Researcher: What is the target?

Modeller: A phage repressor from Aurantimonas sp. 22II-16-19i, possibly just one domain of it. The site combines loops, strands and a short helical stretch. Every structure and every verdict on binding here comes from computation, not measurement.

Researcher: The target sequence is: MDVQASAGSGRIAHSETVDAFVAFQEAFLRSIGVNPAFGTILPVSGDSMYPTLSDQDQVLIDTSIDHVVDNALYAVVYSDLVLVKRVQLMRDGSIILSSDNKSAGYVDERVEPHELPSLHIVGRVKAHLRYM

The starting binder, a nanobody, is: QVQLQESGGGLVQAGGSLRLSCAASGTLSSLDWVGWYRQAPGKERELVAGIYTSGSTYYADSVKSRFTISRDNAKNTVYLQMNSLKPEDTAVYYCAALRYTLTFEAYWGQGTQVTVSS

Backbone model:
């Protein structure tokens, strides 16, 4: 069930910025077409999506989407880890989970139609914030 | 819950044609991809043709130019037109549908027998 520090023993900790986060979340979320009730923030770990995302970026996830969009970024659950992948829809009904970091030796993962029910998408990545 | 009901199978002479239908019990437009698979005795199931809601299609090399997949959302039905049938097309044909939601849903029909006599 819980496997990561960000999801395990605690909740996403953003209490110190709640007022600013709520104001930013509502206005910004609506500007990019996200219903505030379904927006959530998750941390990025690792470099598999570099240069699109960097380690320790925060990503805004829209959990309300009801269909996968070809070639868009998604937060997916794999072995109880939340990973960010680009999802590509193939003509034969399979999908490719790919990493944007092509220089680091990450390998695309092909998911066949019979394997798809074991894959879970948390939501679509709509924006990111980078630590300074 | 979506159920898929296949029809149109049967016995046909080589060179003949058959049209398979896959009727969905829900709204077909909510199914992102529909495909036809076939399985002959002693062989592995193979994808024959597939179609997205967008109209983008896939055909296996063994049926290219002879088979045509099409989608009629108003009738909630996907068709497989099989022309110039050969004995090696003999198989049970299965309709499958995928819904690319956050949980990915897959649906299968029960299969319909196609037999092509020489």
């Amino acid at each position: 069930m819980d496997v990561q520090a960000s999801a395990g023993s605690g909740r996403i900790a953003h209490s110190e910025t709640v007022d600013a986060f709520v104001a930013f979340q509502e206005a910004f979320l609506r500007s990019i077409g996200v219903n505030p009730a379904f927006g959530t923030i998750l941390p990025v770990s690792g470099d598999s999506m570099y240069p699109t995302l960097s380690d320790q970026d925060q990503v805004l996830i829209d959990t309300s989407i009801d269909h996968v969009v070809d070639n868009a970024l998604y937060a997916v659950v794999y072995s109880d880890l939340v990973l960010v992948k680009r999802v590509q829809l193939m003509r034969d009904g399979s999908i490719i989970l790919s990493s944007d970091n092509k220089s680091a030796g990450y390998v695309d993962e092909r998911v066949e139609p019979h394997e798809l029910p074991s894959l879970h998408i948390v939501g679509r990545v709509k924006a990111h914030l980078r630590y300074m | 819950q979506v159920q898929l009901q296949e029809s149109g199978g049967g016995l046909v002479q080589a060179g003949g044609s058959l049209r398979l239908s896959c009727a969905a019990s829900g709204t077909l437009s909510s199914l992102d991809w529909v495909g036809w698979y076939r399985q002959a005795p002693g062989k592995e199931r193979e994808l024959v043709a597939g179609i997205y809601t967008s109209g983008s299609t896939y055909y296996a090399d063994s049926v290219k130019s002879r088979f045509t997949i099409s989608r009629d959302n108003a009738k909630n039905t996907v068709y497989l037109q099989m022309n110039s049938l050969k004995p090696e097309d003999t198989a049970v044909y299965y309709c499958a549908a995928l819904r690319y939601t956050l949980t990915f849903e897959a649906y299968w029909g029960q299969g319909t027998q196609v037999t092509v006599s020489s």

Numbering runs sequentially along each chain, with no antibody scheme. How do they meet?

Modeller: The binder's Trp33 in CDR1, Leu47 in the framework, and Tyr52 and Tyr58 in CDR2 gather around target residues Leu89 to Gly93. Binder Asp32 hydrogen-bonds to target His67. CDR3 covers a largely nonpolar patch that includes the target's Ile65, Val68, Ile95, Leu116 and Ile121.

Researcher: How would you categorise the first candidate, Tyr100→Phe with Ala106→Phe, both in CDR3?

Modeller: Affinity-enhancing, by prediction. Phe100 gives up tyrosine's hydrogen bond to the backbone of target Gly93, but keeps its backbone bond with Val68 and its contact with Val68 and Leu89. Ala106 only grazed target Pro117, whereas Phe106 lies against Pro113, His114 and Pro117. Binder Trp33 also gains contact with Pro113. Aromatic rings stack well on prolines, which may explain the gain, though neither swap is tested alone. Both carry forward.

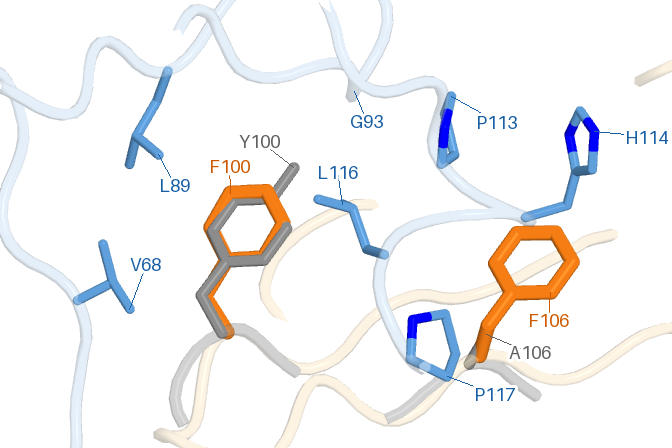
Tyr100→Phe and Ala106→Phe near target Val68, Leu89, Pro113, His114 and Pro117, with old side chains gray, new ones orange and target residues blue. Here and below, any dashes link polar atoms that lie close in one sampled model; only those that persist from model to model count as bonds in the text.

Researcher: Might Trp33→Gly, in CDR1, be expected to bind more poorly than the best design so far?

Modeller: Yes, much poorer binding is expected. Trp33 hydrogen-bonds to the backbone of target Arg91 and rests against Asp92, Gly93 and Pro113. Glycine has no side chain to do either job, and no reliable pose emerges. Trp33 stays.

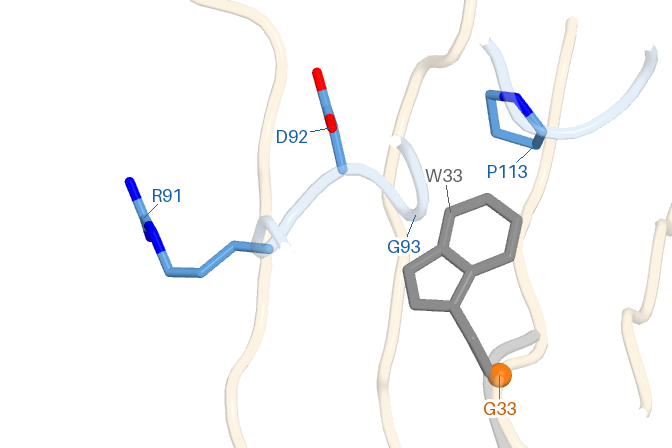
Trp33→Gly, laid onto the earlier pose, with target Arg91, Asp92, Gly93 and Pro113.

Researcher: Is Phe100→Ser expected to enhance or reduce affinity?

Modeller: It is expected to reduce it sharply. Phe100 covers target Val68 and Leu89, while the serine variant cannot be placed with confidence. Serine could still offer the backbone bond to Val68, so the missing ring is the likelier cause. The swap is dropped.

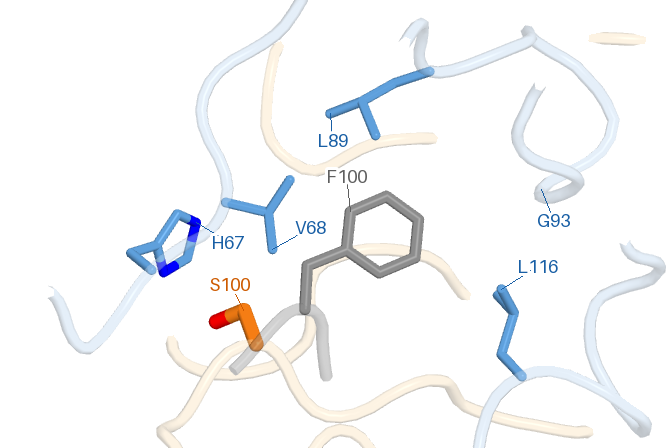
Phe100→Ser, laid onto the earlier pose, with target His67, Val68 and Leu89.

Researcher: What is the expected outcome of Tyr58→Lys in CDR2 with Thr101→Asn in CDR3?

Modeller: Probably greatly diminished binding. Tyr58 leans on target Arg91 and Asp92, while Thr101 only brushes Asp66 and Val68. The candidate has no dependable pose. Trading a ring for a positive charge beside an arginine may be costly, but the blame cannot be divided. Neither swap is kept.

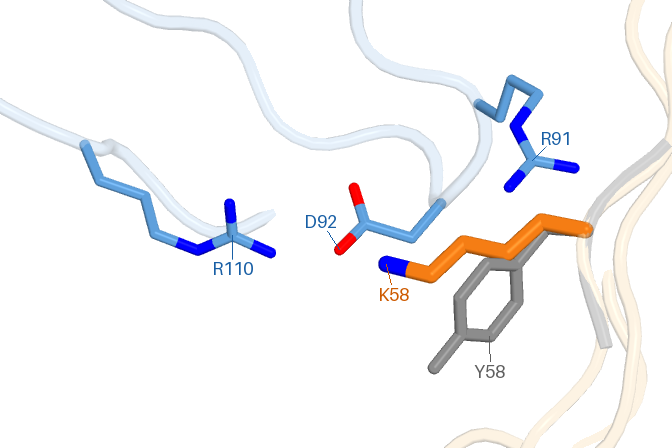
Tyr58→Lys, laid onto the earlier pose, with target Arg91, Asp92 and Arg110.

Researcher: Which way does Tyr52→Glu in CDR2, with Phe106→Trp, shift affinity?

Modeller: Downward; predicted affinity drops steeply. Tyr52 hydrogen-bonds to the backbone of target Met90 and touches Met90 and Arg91, and Phe106 sits on the proline-rich helical stretch. The variant's placement is uncertain. Glutamate may be hard to bury, or tryptophan too bulky, or both. The best design so far stands.

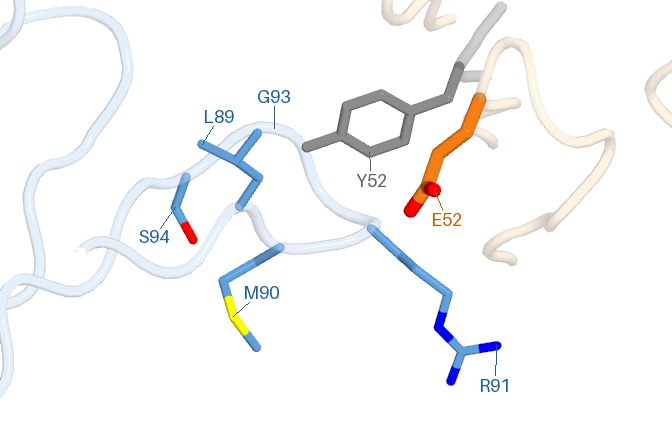
Tyr52→Glu with target Leu89, Met90 and Arg91.

Researcher: How would you categorise Phe100→Thr?

Modeller: Strongly affinity-reducing in the predictions, again without a trustworthy pose. Threonine has a methyl group that serine lacks, but it is still short and polar, and probably cannot span target Val68 and Leu89 as the ring does. Phe100 remains.

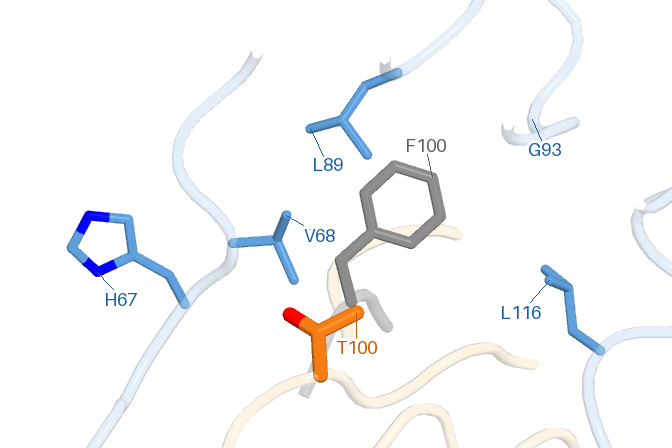
Phe100→Thr with target His67, Val68 and Leu89.

Researcher: Might Asp32→Met, in CDR1, be expected to bind more poorly?

Modeller: No; it is predicted to bind better. Asp32 has lost its initial bond to target His67 and holds no steady contact in the best design so far. Met32 reaches target Leu89, as binder Tyr52 now does too. Phe100 shifts toward Ile65 and Asp66, giving up Leu89 and its backbone bond with Val68, and binder Leu102 eases off Ile65. Replacing an idle charge with a flexible nonpolar chain beside a leucine plausibly helps, although the rearrangement may contribute. Met32 carries forward.

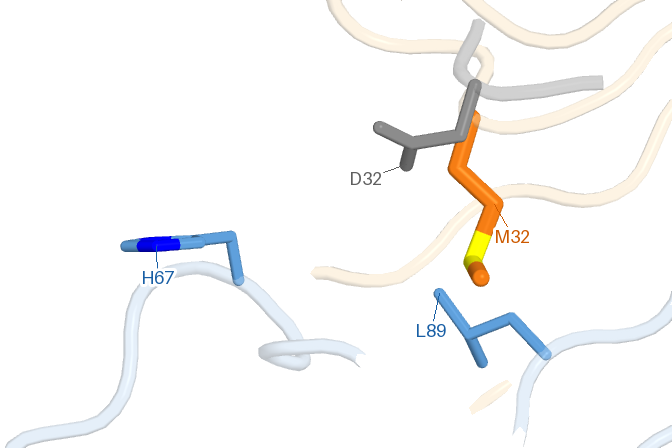
Asp32→Met with target His67 and Leu89.

Researcher: Is Tyr52→Leu expected to be enhancing or reducing?

Modeller: Neither; predicted affinity is about the same. Leucine keeps contact with target Arg91 but loses Leu89, Met90 and the hydrogen bond to Met90's backbone. Binder Ser56 picks up contact with Arg91, perhaps compensating. That hydrogen bond thus seems dispensable, but with no gain, Tyr52 stays.

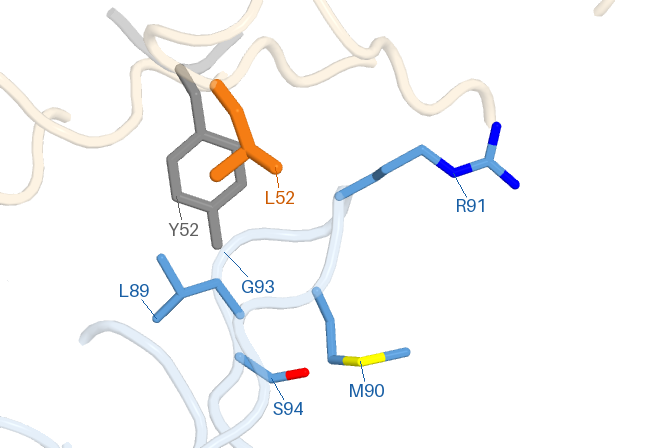
Tyr52→Leu with target Leu89, Met90 and Arg91.

Researcher: What is the expected outcome of Phe104→Pro, in CDR3?

Modeller: Probably far weaker binding. Phe104 nestles among target Val68, Ile95, Leu116, Leu119 and Ile121, and the proline variant finds no convincing pose. Proline would leave much of that hydrophobic pocket empty and could also distort the loop. It is not adopted.

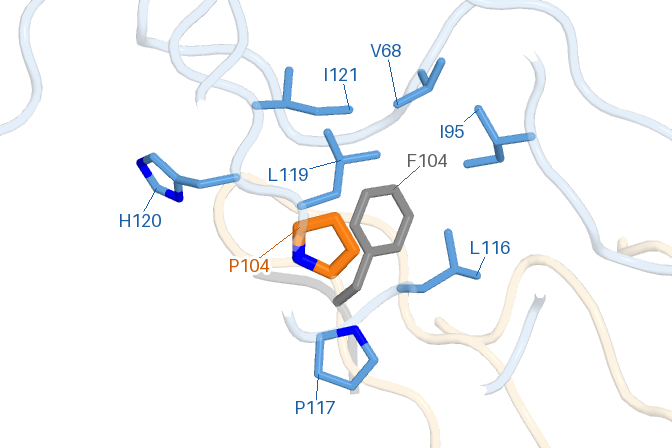
Phe104→Pro with target Val68, Ile95, Leu116, Leu119 and Ile121.

Researcher: With Met32 in place, which way does Phe100→Ser shift affinity?

Modeller: Downward; affinity likely falls a long way. Phe100 now lies along target Ile65, Asp66, His67, Val68 and Ile121, and serine again yields no credible pose. The ring has different neighbours but appears just as necessary, so it stays.

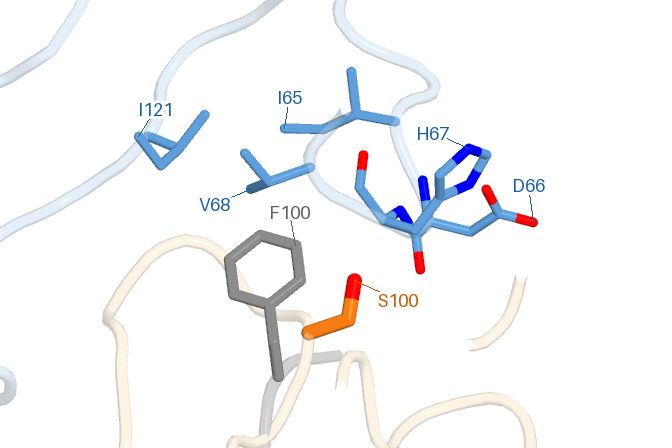
Phe100→Ser with target Ile65, Asp66, His67, Val68 and Ile121.

Researcher: How would you categorise Leu102→Trp with Glu105→Ile, both in CDR3?

Modeller: Predicted to be severely affinity-reducing. Leu102 only skims target Ile65, and tryptophan finds no steady contact. Ile105 grazes target Pro117 just as glutamate did, while binder Phe106 loses its hold on that proline. These small changes do not fully explain so large a drop, and neither swap can be singled out. Both are discarded.

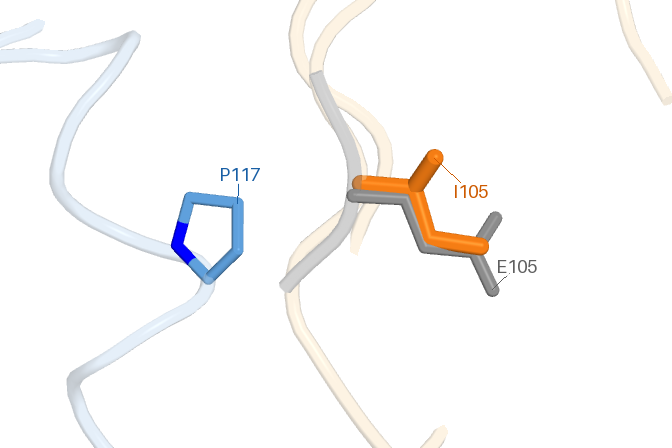
Glu105→Ile with target Pro117.

Researcher: Might Thr101→Asp be expected to bind more poorly?

Modeller: Yes, far poorer binding is expected, with no secure pose. Thr101 hardly reaches target Ile65, so its contacts do not account for this. Threonine may support the shape of CDR3, or a negative charge may be unwelcome near target Asp66. The result also makes the earlier asparagine swap a suspect. Thr101 is retained.

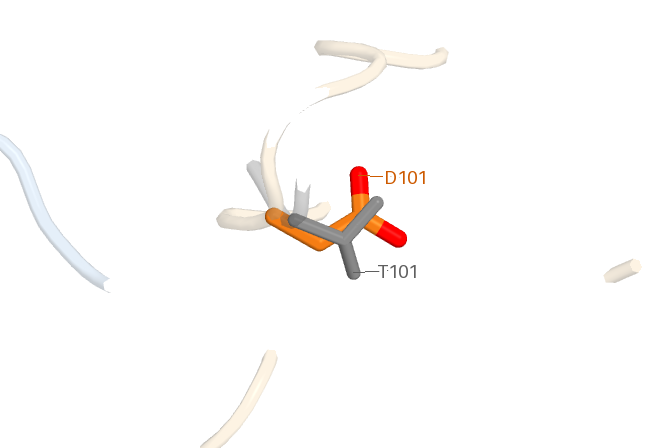
Thr101→Asp, laid onto the earlier pose, with no target residue close enough to be drawn.

Researcher: Is Leu102→Gly expected to be enhancing or reducing?

Modeller: It is expected to be enhancing. Leucine makes only glancing contact with target Ile65, and glycine is similarly light on Ile65 and Ile121. Nearby, binder Phe104 trades target Leu119 for Pro117. The contacts offer no clear reason; perhaps glycine's small size and backbone freedom let the loop settle. Gly102 joins the best design so far.

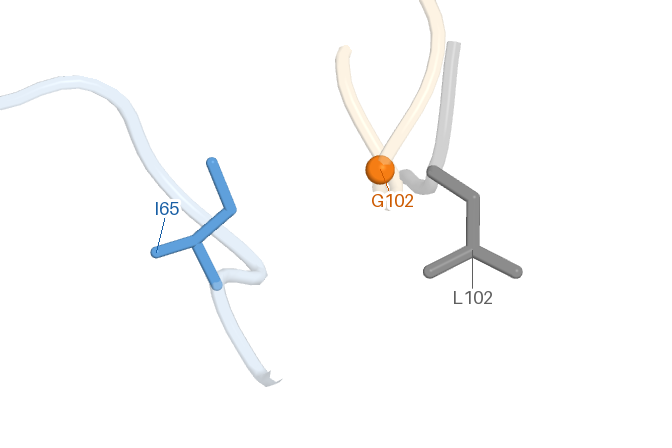
Leu102→Gly with target Ile65.

Researcher: What is the expected outcome of Tyr52→Lys with Phe100→Leu?

Modeller: Probably diminished binding. Lys52 forms a salt bridge with target Asp70, hydrogen-bonds to the backbone of Leu89 and touches Leu89 and Arg91, but leaves Met90. Leu100 keeps target Ile65, Asp66 and His67 while losing Val68 and Ile121. Elsewhere in the binder, Met32 moves from Leu89 to His67 and Val68, Ser56 meets Arg91, and Phe104 loses Pro117. The new polar bonds may not repay the lost nonpolar contact, though the two effects cannot be separated. Neither swap is kept.

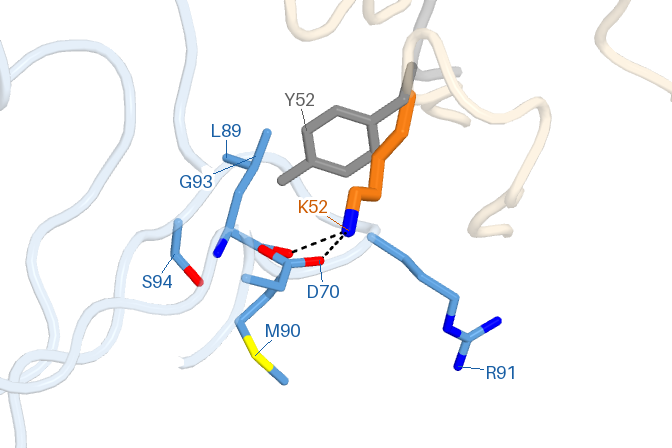
Tyr52→Lys with target Asp70, Leu89, Met90 and Arg91.

Researcher: Which way does Phe104→Glu with Phe106→Ile shift affinity?

Modeller: Downward; a large fall is predicted, and the pose becomes unreliable. Phe104 fills the pocket of target Val68, Ile95, Leu116, Pro117 and Ile121, where a carboxylate would be costly to bury. Isoleucine also lacks the flat face that Phe106 presents to Pro113, His114 and Pro117. Either could be responsible, and both rings stay.

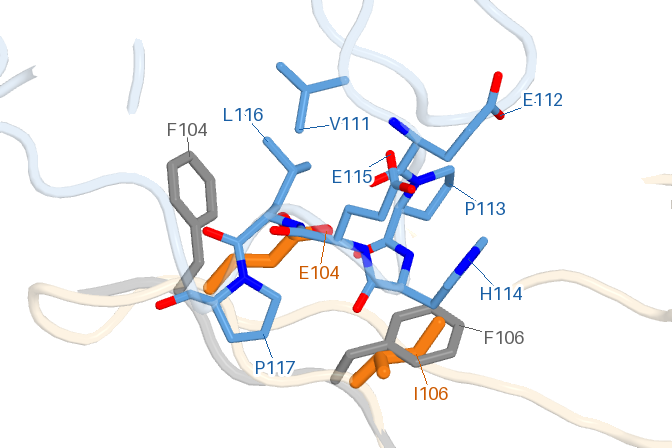
Phe104→Glu and Phe106→Ile, laid onto the earlier pose, with target Pro113, His114, Leu116 and Pro117.

Researcher: Which design is best overall?

Modeller: The one carrying Asp32→Met, Tyr100→Phe, Leu102→Gly and Ala106→Phe. It is predicted to bind far better than the start, with a confidently modelled interface.

Its sequence is: QVQLQESGGGLVQAGGSLRLSCAASGTLSSLMWVGWYRQAPGKERELVAGIYTSGSTYYADSVKSRFTISRDNAKNTVYLQMNSLKPEDTAVYYCAALRFTGTFEFYWGQGTQVTVSS

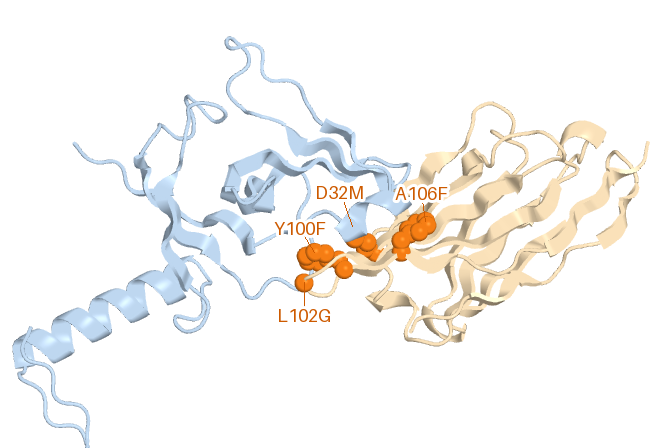
The whole final complex, with the target pale blue, the binder pale orange and side chains that differ from the start as orange spheres.

Researcher: So what does this target want from a binder?

Modeller: The predictions favor aromatic rings on its nonpolar patches. Binder Phe104 fills the pocket around target Val68, Ile95 and Leu116, Phe100 covers the Ile65 to Val68 loop, and Trp33 holds the Arg91 to Gly93 turn. Phe106 suits the target's Pro113 and Pro117, and Tyr58 lies on Arg91 and Asp92, though those two binder positions are only changed alongside others.

Around them, the predictions favor methionine at binder position 32, beside target Leu89, and either tyrosine or leucine at 52. In CDR3 they prefer threonine at 101 and glycine at 102, although neither makes much contact.

They argue against stripping the rings from 33, 100 or 104, and against aspartate at 101. Added bulk at 102 and new charges at 52, 58 or 104 also call for caution: each appears only in paired swaps, but all of those candidates are predicted to bind more weakly, even one that gains a salt bridge.